# Side-chain replacements in a nanobody against a Nocardioides VOC family protein

The surface covered by the nanobody, on a VOC family protein from Nocardioides, consisted of a set of strands and the loops beside them. Methionine, leucine and proline lined one side, tryptophan and valine lined the other, and several polar and acidic groups lay among them. All structures and outcomes described here came from computation, and none was measured.

Target sequence: METTAGTNAPATVSLGAVNVAAHDPEGLAAFWSTVLGAPSTSPMPGLVILPATPGGFGMMFMPRTDESGSTLHLDLTVPWGSRAAEVERLLAAGAEHRWDVLDEVPWVRWTTLADPEGNLFCLGEHPPGEPTA

Starting nanobody sequence: DVQLQESGGGSVQAGGSLTLSCTASGLNVLYLYMGWYRQAPGKERELIATIDETGRAYYKDSVQGRFIITRDNTGDNTKSTVTLQMNRLKPEDTAVYYCNTVSKYSPGRTWGQGTRVTVSS

Here is the predicted structure of the unmutated complex.
Amino acid sequence: METTAGTNAPATVSLGAVNVAAHDPEGLAAFWSTVLGAPSTSPMPGLVILPATPGGFGMMFMPRTDESGSTLHLDLTVPWGSRAAEVERLLAAGAEHRWDVLDEVPWVRWTTLADPEGNLFCLGEHPPGEPTA
Amino acid sequence: DVQLQESGGGSVQAGGSLTLSCTASGLNVLYLYMGWYRQAPGKERELIATIDETGRAYYKDSVQGRFIITRDNTGDNTKSTVTLQMNRLKPEDTAVYYCNTVSKYSPGRTWGQGTRVTVSS
């Protein structure tokens, strides 16, 4: 994609979380906890989280309930107030809009998008002072 | 597709308690954000509580400290149950309460049929 209108700086996109659908969430989380040297916690049966990896992003390991589709889902973060403009930039780059969740979850507003090969990811913005994990 | 089954509700005097329950069934239900909205007669529907797949919860200020949302993922990836314990109920809590789900991974919002709660006196 070429920038032809050219004057708006894009918001800084960062990686907030990597979500992994796994046949054995506990075992896979233990592997990645060891690899990354990062602590894990299980907020409920079947889910394991690494809230603080060395890279500054979280991971969540959750049960895989079907055998199709991607096992990975990226949660990307942009500054509060910038989600809509960033969605437009990503669409111009070849992403496909799928749906928005703006009111139902007060600590995050997000858009779910697909990349050019149909893999889903989320672009989220968090109100100031809200925990991201 | 996700199916919601609500239960609980009814009539109670002010100061009393009620428990609402909502069970989501279908594929990938452990990944849902689930919660309750309510709609009083003549008012717009309002979000009162939400809980995500990790157990993180939100409460509207008017119910904070009185309502408790909890989630039980019983290890079955095809069912997830959310419970709303409503304590110290007030007449202004009278409404139809709707269970709701949204997802990062599937489109569409799913709504329950509504559960009537009446708080008298």
């Amino acid at each position: 994609m070429e920038t032809t209108a050219g004057t708006n700086a894009p918001a800084t996109v960062s990686l907030g979380a990597v979500n992994v659908a796994a046949h054995d969430p506990e075992g896979l989380a233990a592997f990645w906890s060891t690899v990354l040297g990062a602590p894990s916690t299980s907020p409920m049966p079947g889910l394991v989280i690494l809230p603080a990896t060395p890279g500054g992003f979280g991971m969540m390991f959750m049960p895989r309930t079907d055998e199709s589709g991607s096992t990975l889902h990226l949660d990307l973060t942009v500054p509060w107030g910038s989600r809509a403009a960033e969605v437009e930039r990503l669409l111009a780059a070849g992403a496909e809009h799928r749906w928005d969740v703006l009111d139902e979850v007060p600590w995050v507003r997000w858009t779910t998008l697909a990349d050019p090969e149909g893999n889903l990811f989320c672009l989220g913005e968090h109100p100031p002072g809200e925990p991201t994990a | 597709d996700v199916q919601l089954q609500e239960s609980g509700g009814g009539s109670v005097q002010a100061g009393g308690s009620l428990t609402l329950s909502c069970t989501a069934s279908g594929l990938n239900v452990l990944y849902l954000y689930m919660g309750w909205y309510r709609q009083a007669p003549g008012k717009e529907r309002e979000l009162i509580a939400t809980i995500d797949e990790t157990g993180r919860a939100y409460y509207k200020d008017s119910v904070q400290g009185r309502f408790i949302i909890t989630r039980d993922n019983t290890g079955d990836n095809t069912k997830s149950t959310v419970t709303l314990q409503m304590n110290r109920l007030k007449p202004e809590d009278t409404a139809v309460y709707y269970c709701n789900t949204v997802s990062k991974y599937s489109p569409g919002r799913t709504w329950g049929q509504g559960t009537r709660v009446t708080v008298s006196s």

Residues were numbered sequentially along each chain, not by an antibody scheme, and belong to the binder unless marked as the target's. Of the binding loops, CDR1 initially reached from target T65 to W110, CDR2 covered target L47, M60 and W107, and CDR3 lay over target N19, D75 and W99. Each step was made from, and compared with, the best design up to that point, called the reference.

## The CDR3 edge and CDR1 position 30

With S106D, predicted binding held steady. Both serine and aspartate only grazed target W99, so this CDR3 position probably lay too far out for the added charge to matter. The starting design remained the reference.

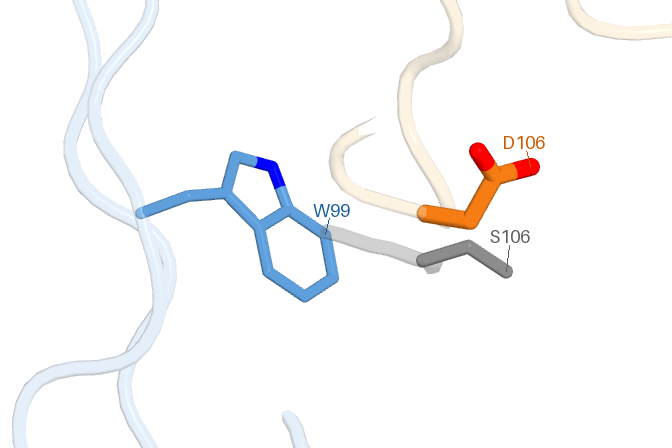
S106D beside target W99, with the old side chain gray, the new one orange and target residues blue. Here and below, any dashes link polar atoms that lie close in one sampled model; the text follows the consensus of the predictions, so the two can differ.

With L30V in place, predicted binding fell. Leucine had rested against target P63, whereas valine met target M44. The shorter, branched side chain may have fitted this nonpolar patch less well, although contacts also shifted in the other loops. Leucine was retained.

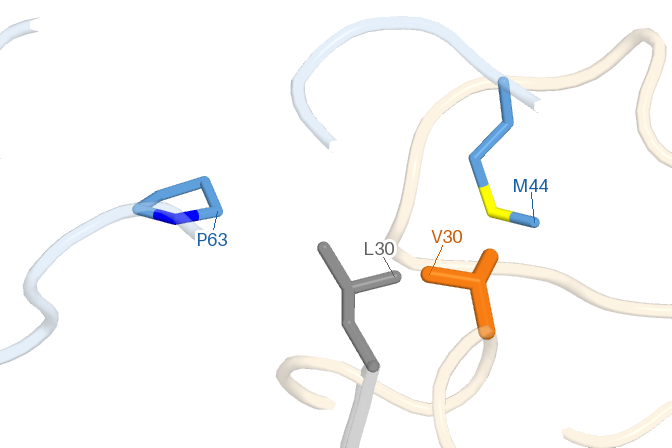
L30V with target M44 and P63.

L30Y made no clear difference to predicted complex formation. Tyrosine also exchanged target P63 for M44, and nearby N28 lost its hydrogen bond to target T65. The larger ring may have offset these losses better than valine could, but the reference did not change.

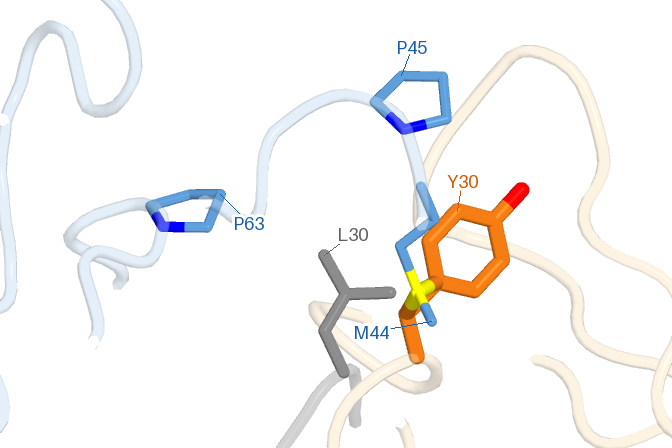
L30Y with target M44, P45 and P63.

## Contacts across the three binding loops

With Y33G, T54I, P107I and R109A, predicted binding weakened sharply, and the variant could not be placed reliably on the target. Y33 had lain against target V105, W107 and W110, T54 against target I49, and P107 against target W99, while R109 had formed a salt bridge with target E104. Removing both a ring and a charge pair was plausibly costly, but no single cause could be identified. The set was discarded.

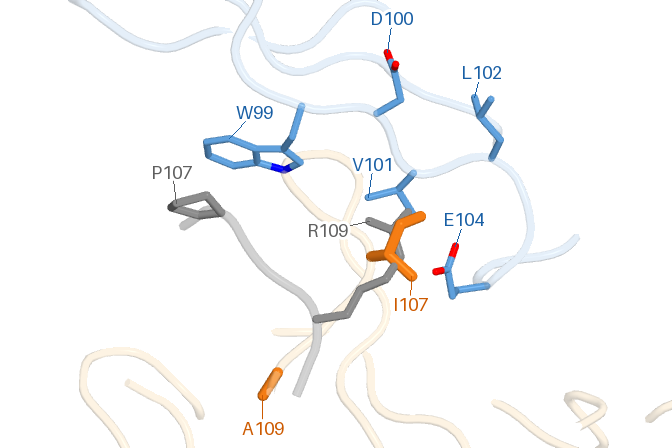
R109A and P107I, overlaid on the reference pose, with target W99, D100 and E104.

With L30M, T50S, E53D and R109M in place, modelled binding fell steeply, again without a dependable pose. Methionine could not reproduce the salt bridge from R109 to target E104. The shorter serine and aspartate also offered less carbon surface where T50 had touched target V105 and E53 had touched target L47 and M60. Any of these might have contributed, and none was kept.

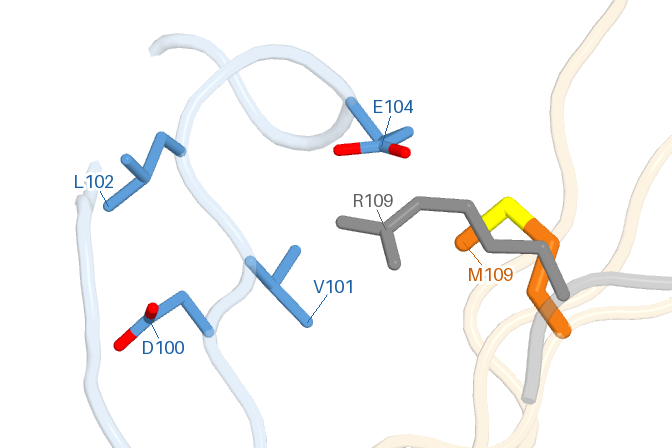
R109M, overlaid on the reference pose, with target D100, V101 and E104.

L30Y, R56K, Y58W and S106D together brought a gain in predicted complex formation and became the new reference. Y30 now nestled among target M44, G46, L47 and P63 and hydrogen-bonded to the backbone of target P45. K56 kept the contact with target W107, W58 kept those with target P106 and W107, and D106 stayed peripheral. Because L30Y and S106D had each been neutral alone, the gain presumably involved the CDR2 replacements or the combination.

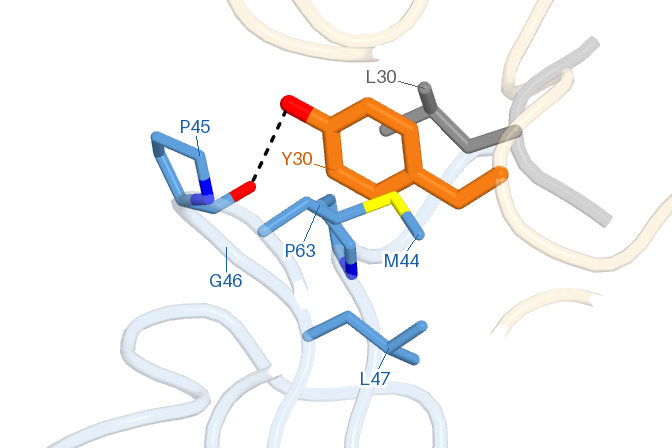
L30Y with target M44, P45, G46, L47 and P63.

## CDR2 against target M60 and W107

With E53Y, predicted binding improved, and the replacement was carried forward. Glutamate had lain against target L47 and M60. Tyrosine contacted target M60, and in later models also target L47 and I49, while R109 regained its packing against target E104. An uncharged ring probably suited this hydrophobic patch better than a carboxylate, which is costly to shield from water.

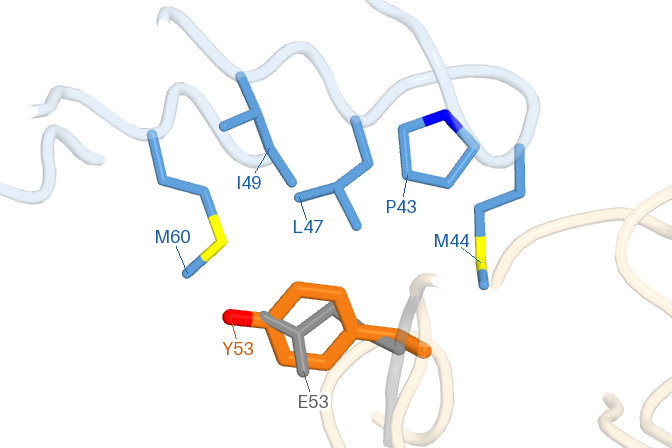
E53Y with target L47, I49 and M60.

With D52W in place, predicted binding fell sharply. Aspartate had touched target W107, and tryptophan extended to target V105 and W110 as well. However, Y33 lost target W110, binder framework residue L47 lost target P106, and T50 lost its hydrogen bond to the backbone of target E104. The bulky ring appeared to make its contacts at its neighbors' expense, and it was not kept.

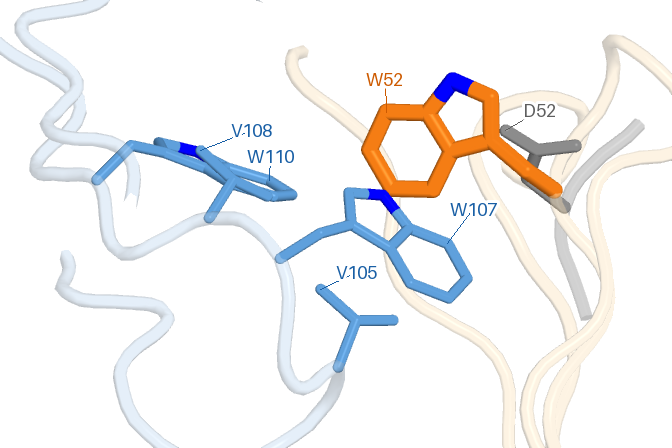
D52W with target V105, W107 and W110.

K56Y had little consequence for predicted complex formation. Tyrosine preserved the contact with target W107 and reached target P131, but in CDR3, S103 lost its backbone hydrogen bond to target W99, and K104 its packing against target D75 and W110. These changes may have cancelled out. The reference retained K56.

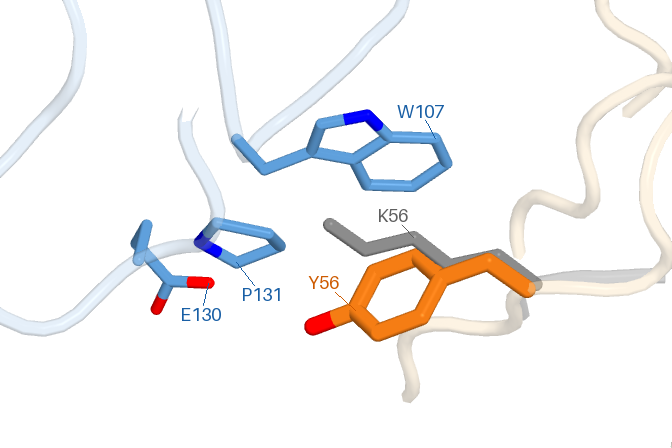
K56Y with target W107, E130 and P131.

With D52L, modelled binding weakened, so aspartate stayed. Leucine touched target W107 as aspartate had, but neighboring T50 lost its contact with that ring, and R109 its packing against target E104. Closer contact between Y30 and target P45 and G46 did not compensate. Together with D52W, this suggested that position 52 suited a small polar side chain despite its aromatic partner.

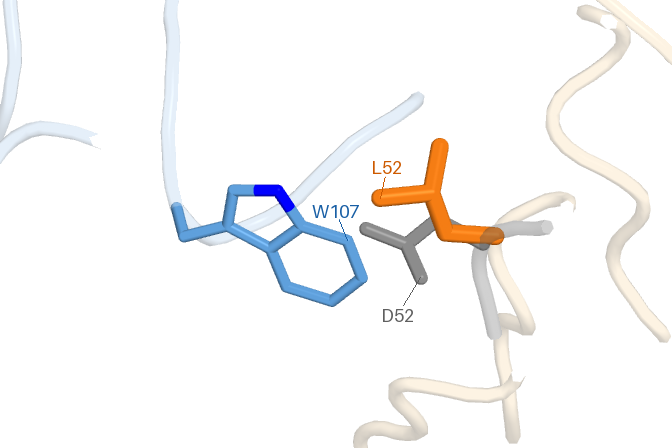
D52L beside target W107.

## CDR1 and CDR3 around target M62

With Y31G in place, predicted binding rose, and this variant became the reference. Y31 had by then only brushed target M62, and glycine made no persistent contact. Elsewhere, framework N73 gained a hydrogen bond to the backbone of target P43, and K104 gained one to target N19, although K104 and R109 lost other contacts. Removing an underused ring, or freeing the backbone, may have let the nanobody settle differently.

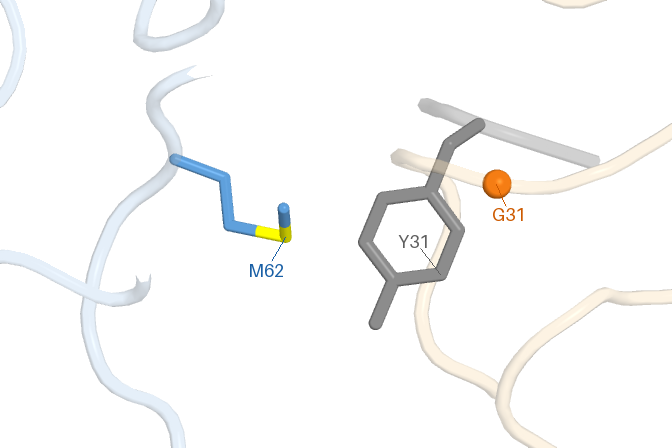
Y31G beside target M62.

Y33W, Y53H, S103I and Y105P produced a large loss in predicted complex formation, with no trustworthy pose, and were dropped. Y33 and Y53 had each covered a hydrophobic patch, and the S103 backbone had bonded to target W99. Y105 had hydrogen-bonded to target N19 while resting on target M60, M62 and H73. Proline lacked that reach and may have distorted CDR3, but its share could not be separated from the rest.

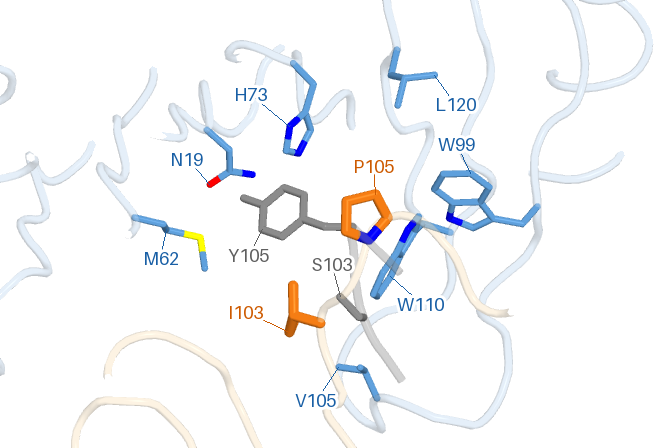
Y105P and S103I with target N19, M62, H73 and W99.

With Y30L, K56R, A57T and D106S, predicted binding weakened. Unlike tyrosine, L30 missed target L47 and M62, though it touched target M44, G46 and P63. R56 added a salt bridge to target E130, and positions 57 and 106 remained marginal. The charge pair apparently did not outweigh the losses, which included the hydrogen bonds from N73 to target P43 and from K104 to target N19. The reference stood.

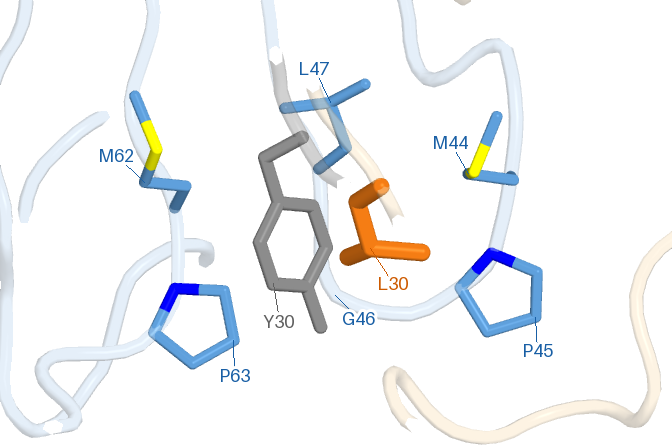
Y30L with target M44, G46, L47, M62 and P63.

With Y30H in place, computed binding fell, and tyrosine was retained. Histidine held no lasting contact where tyrosine had spanned target M44, L47, M62 and P63, although N28 recovered its hydrogen bond to target T65. This single replacement suggested that a smaller, more polar ring was a poor match for the nonpolar patch.

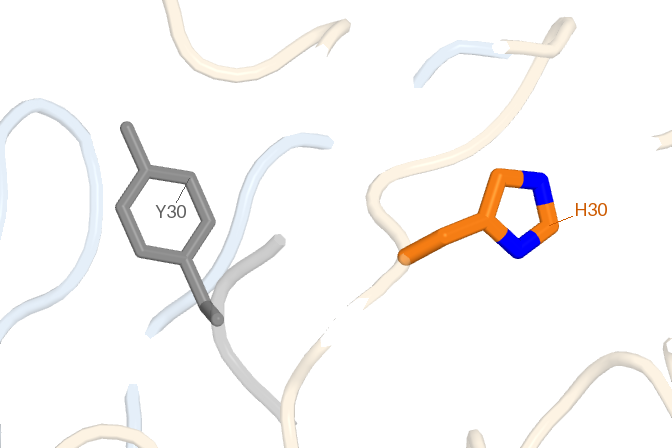
Y30H, with the reference binder overlaid on the new pose.

## Combinations around the target's methionine-rich patch

V29L, Y30F, K56L and Y105L led to a large loss in predicted complex formation and were not adopted. L29 lost a faint contact with target M44, F30 kept much of the tyrosine's packing but not target M62, and L56 still met target W107. L105 touched target M62 and H73 but gave up target M60 and the hydrogen bond to target N19, which K104 also lost. Hydrophobic contact alone seemed unable to replace these polar interactions.

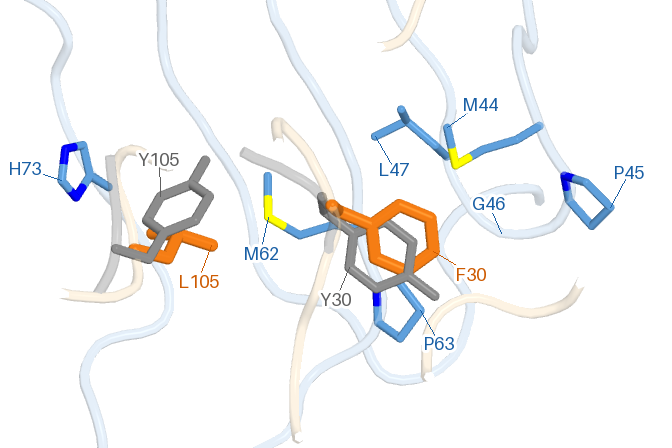
Y30F and Y105L with target M44, L47, M62, P63 and H73.

With Y30D, Y53S, S103A and Y105S, predicted binding weakened greatly, and no reliable complex emerged. The replaced tyrosines had together covered target M44, L47, I49, M60 and M62, while S103 had bonded to target W99 through its backbone. Small polar or charged side chains probably could not cover so much nonpolar surface. The reference was unchanged.

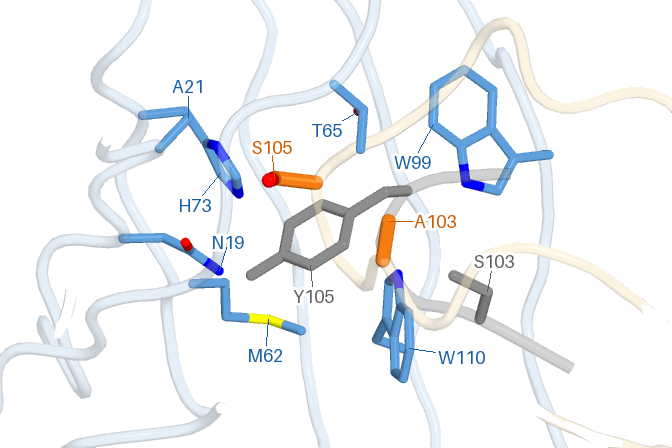
Y105S and S103A with target N19, M62, H73 and W99.

With N28G, Y30L, K56R and A57I in place, modelled binding fell. Positions 28 and 57 scarcely reached the target before or after, and L30 lacked the tyrosine's contact with target L47. R56 again paired with target E130, and R109 with target E104, but T50 and K104 lost their hydrogen bonds to target E104 and N19, respectively. The added salt bridges, perhaps weakened by exposure to water, did not compensate, and the set was discarded.

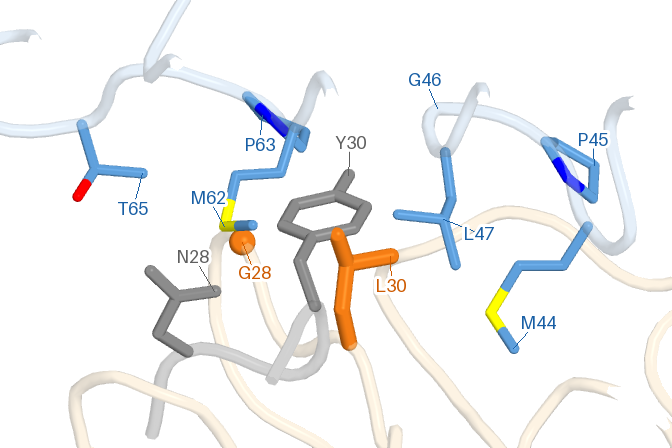
Y30L and N28G with target M44, L47, M62, P63 and T65.

Y53F, T54I, V102L and Y105D resulted in a large loss in predicted complex formation and were not kept. F53 held target L47 and M60 but lost target I49, I54 met target P43, and L102 added target W110. D105 hydrogen-bonded to target H73 but lost the tyrosine's packing and its bond to target N19. Placing a carboxylate near methionines and the acidic target D75 was a plausible cause, though it was not tested alone.

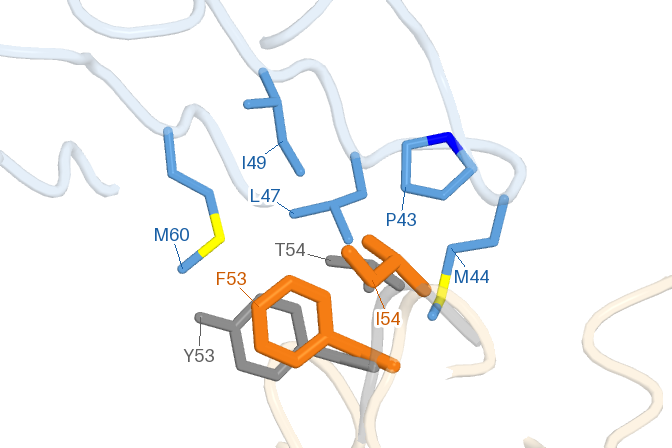
Y53F and T54I with target P43, L47, I49 and M60.

## The whole interface

The best design overall carried L30Y, Y31G, E53Y, R56K, Y58W and S106D. It had a confidently modelled interface and was predicted to bind far better than the starting nanobody.

Final nanobody sequence: DVQLQESGGGSVQAGGSLTLSCTASGLNVYGLYMGWYRQAPGKERELIATIDYTGKAWYKDSVQGRFIITRDNTGDNTKSTVTLQMNRLKPEDTAVYYCNTVSKYDPGRTWGQGTRVTVSS

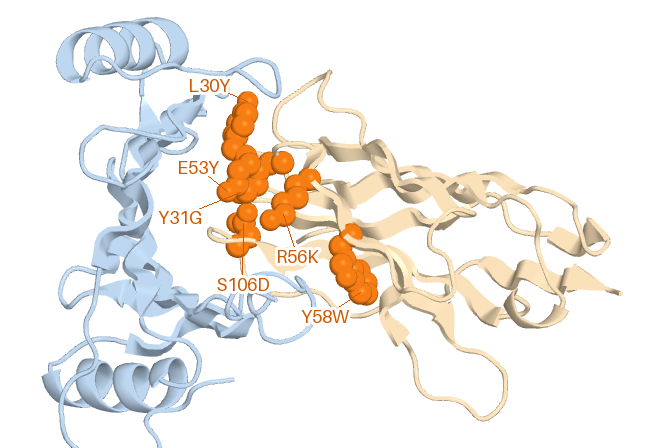
The final complex, with the target pale blue, the binder pale orange and side chains that differ from the start as orange spheres.

The predictions favored aromatic cover for the target's nonpolar patches: Y30 over target M44, L47, M62 and P63, Y53 over target L47, I49 and M60, and Y33 and W58 around target W107. Single replacements supported the tyrosine at 53 and, once other changes were present, the one at 30. The evidence for Y33 and W58 came only from contacts and combined replacements.

On the strands, the favored design joined packing to polar contacts. Y105 covered target M60, M62 and H73 while bonding to target N19, and every combination that replaced it fared far worse. K104 formed a salt bridge with target D75, though it was never varied.

Between these anchors, the predictions favored small residues, with glycine at 31 and aspartate at 52, while positions 56 and 106 tolerated the single replacements tried. They disfavored larger hydrophobic residues at 52, valine or histidine at 30, and combinations that gave up interface tyrosines, even when new salt bridges formed elsewhere.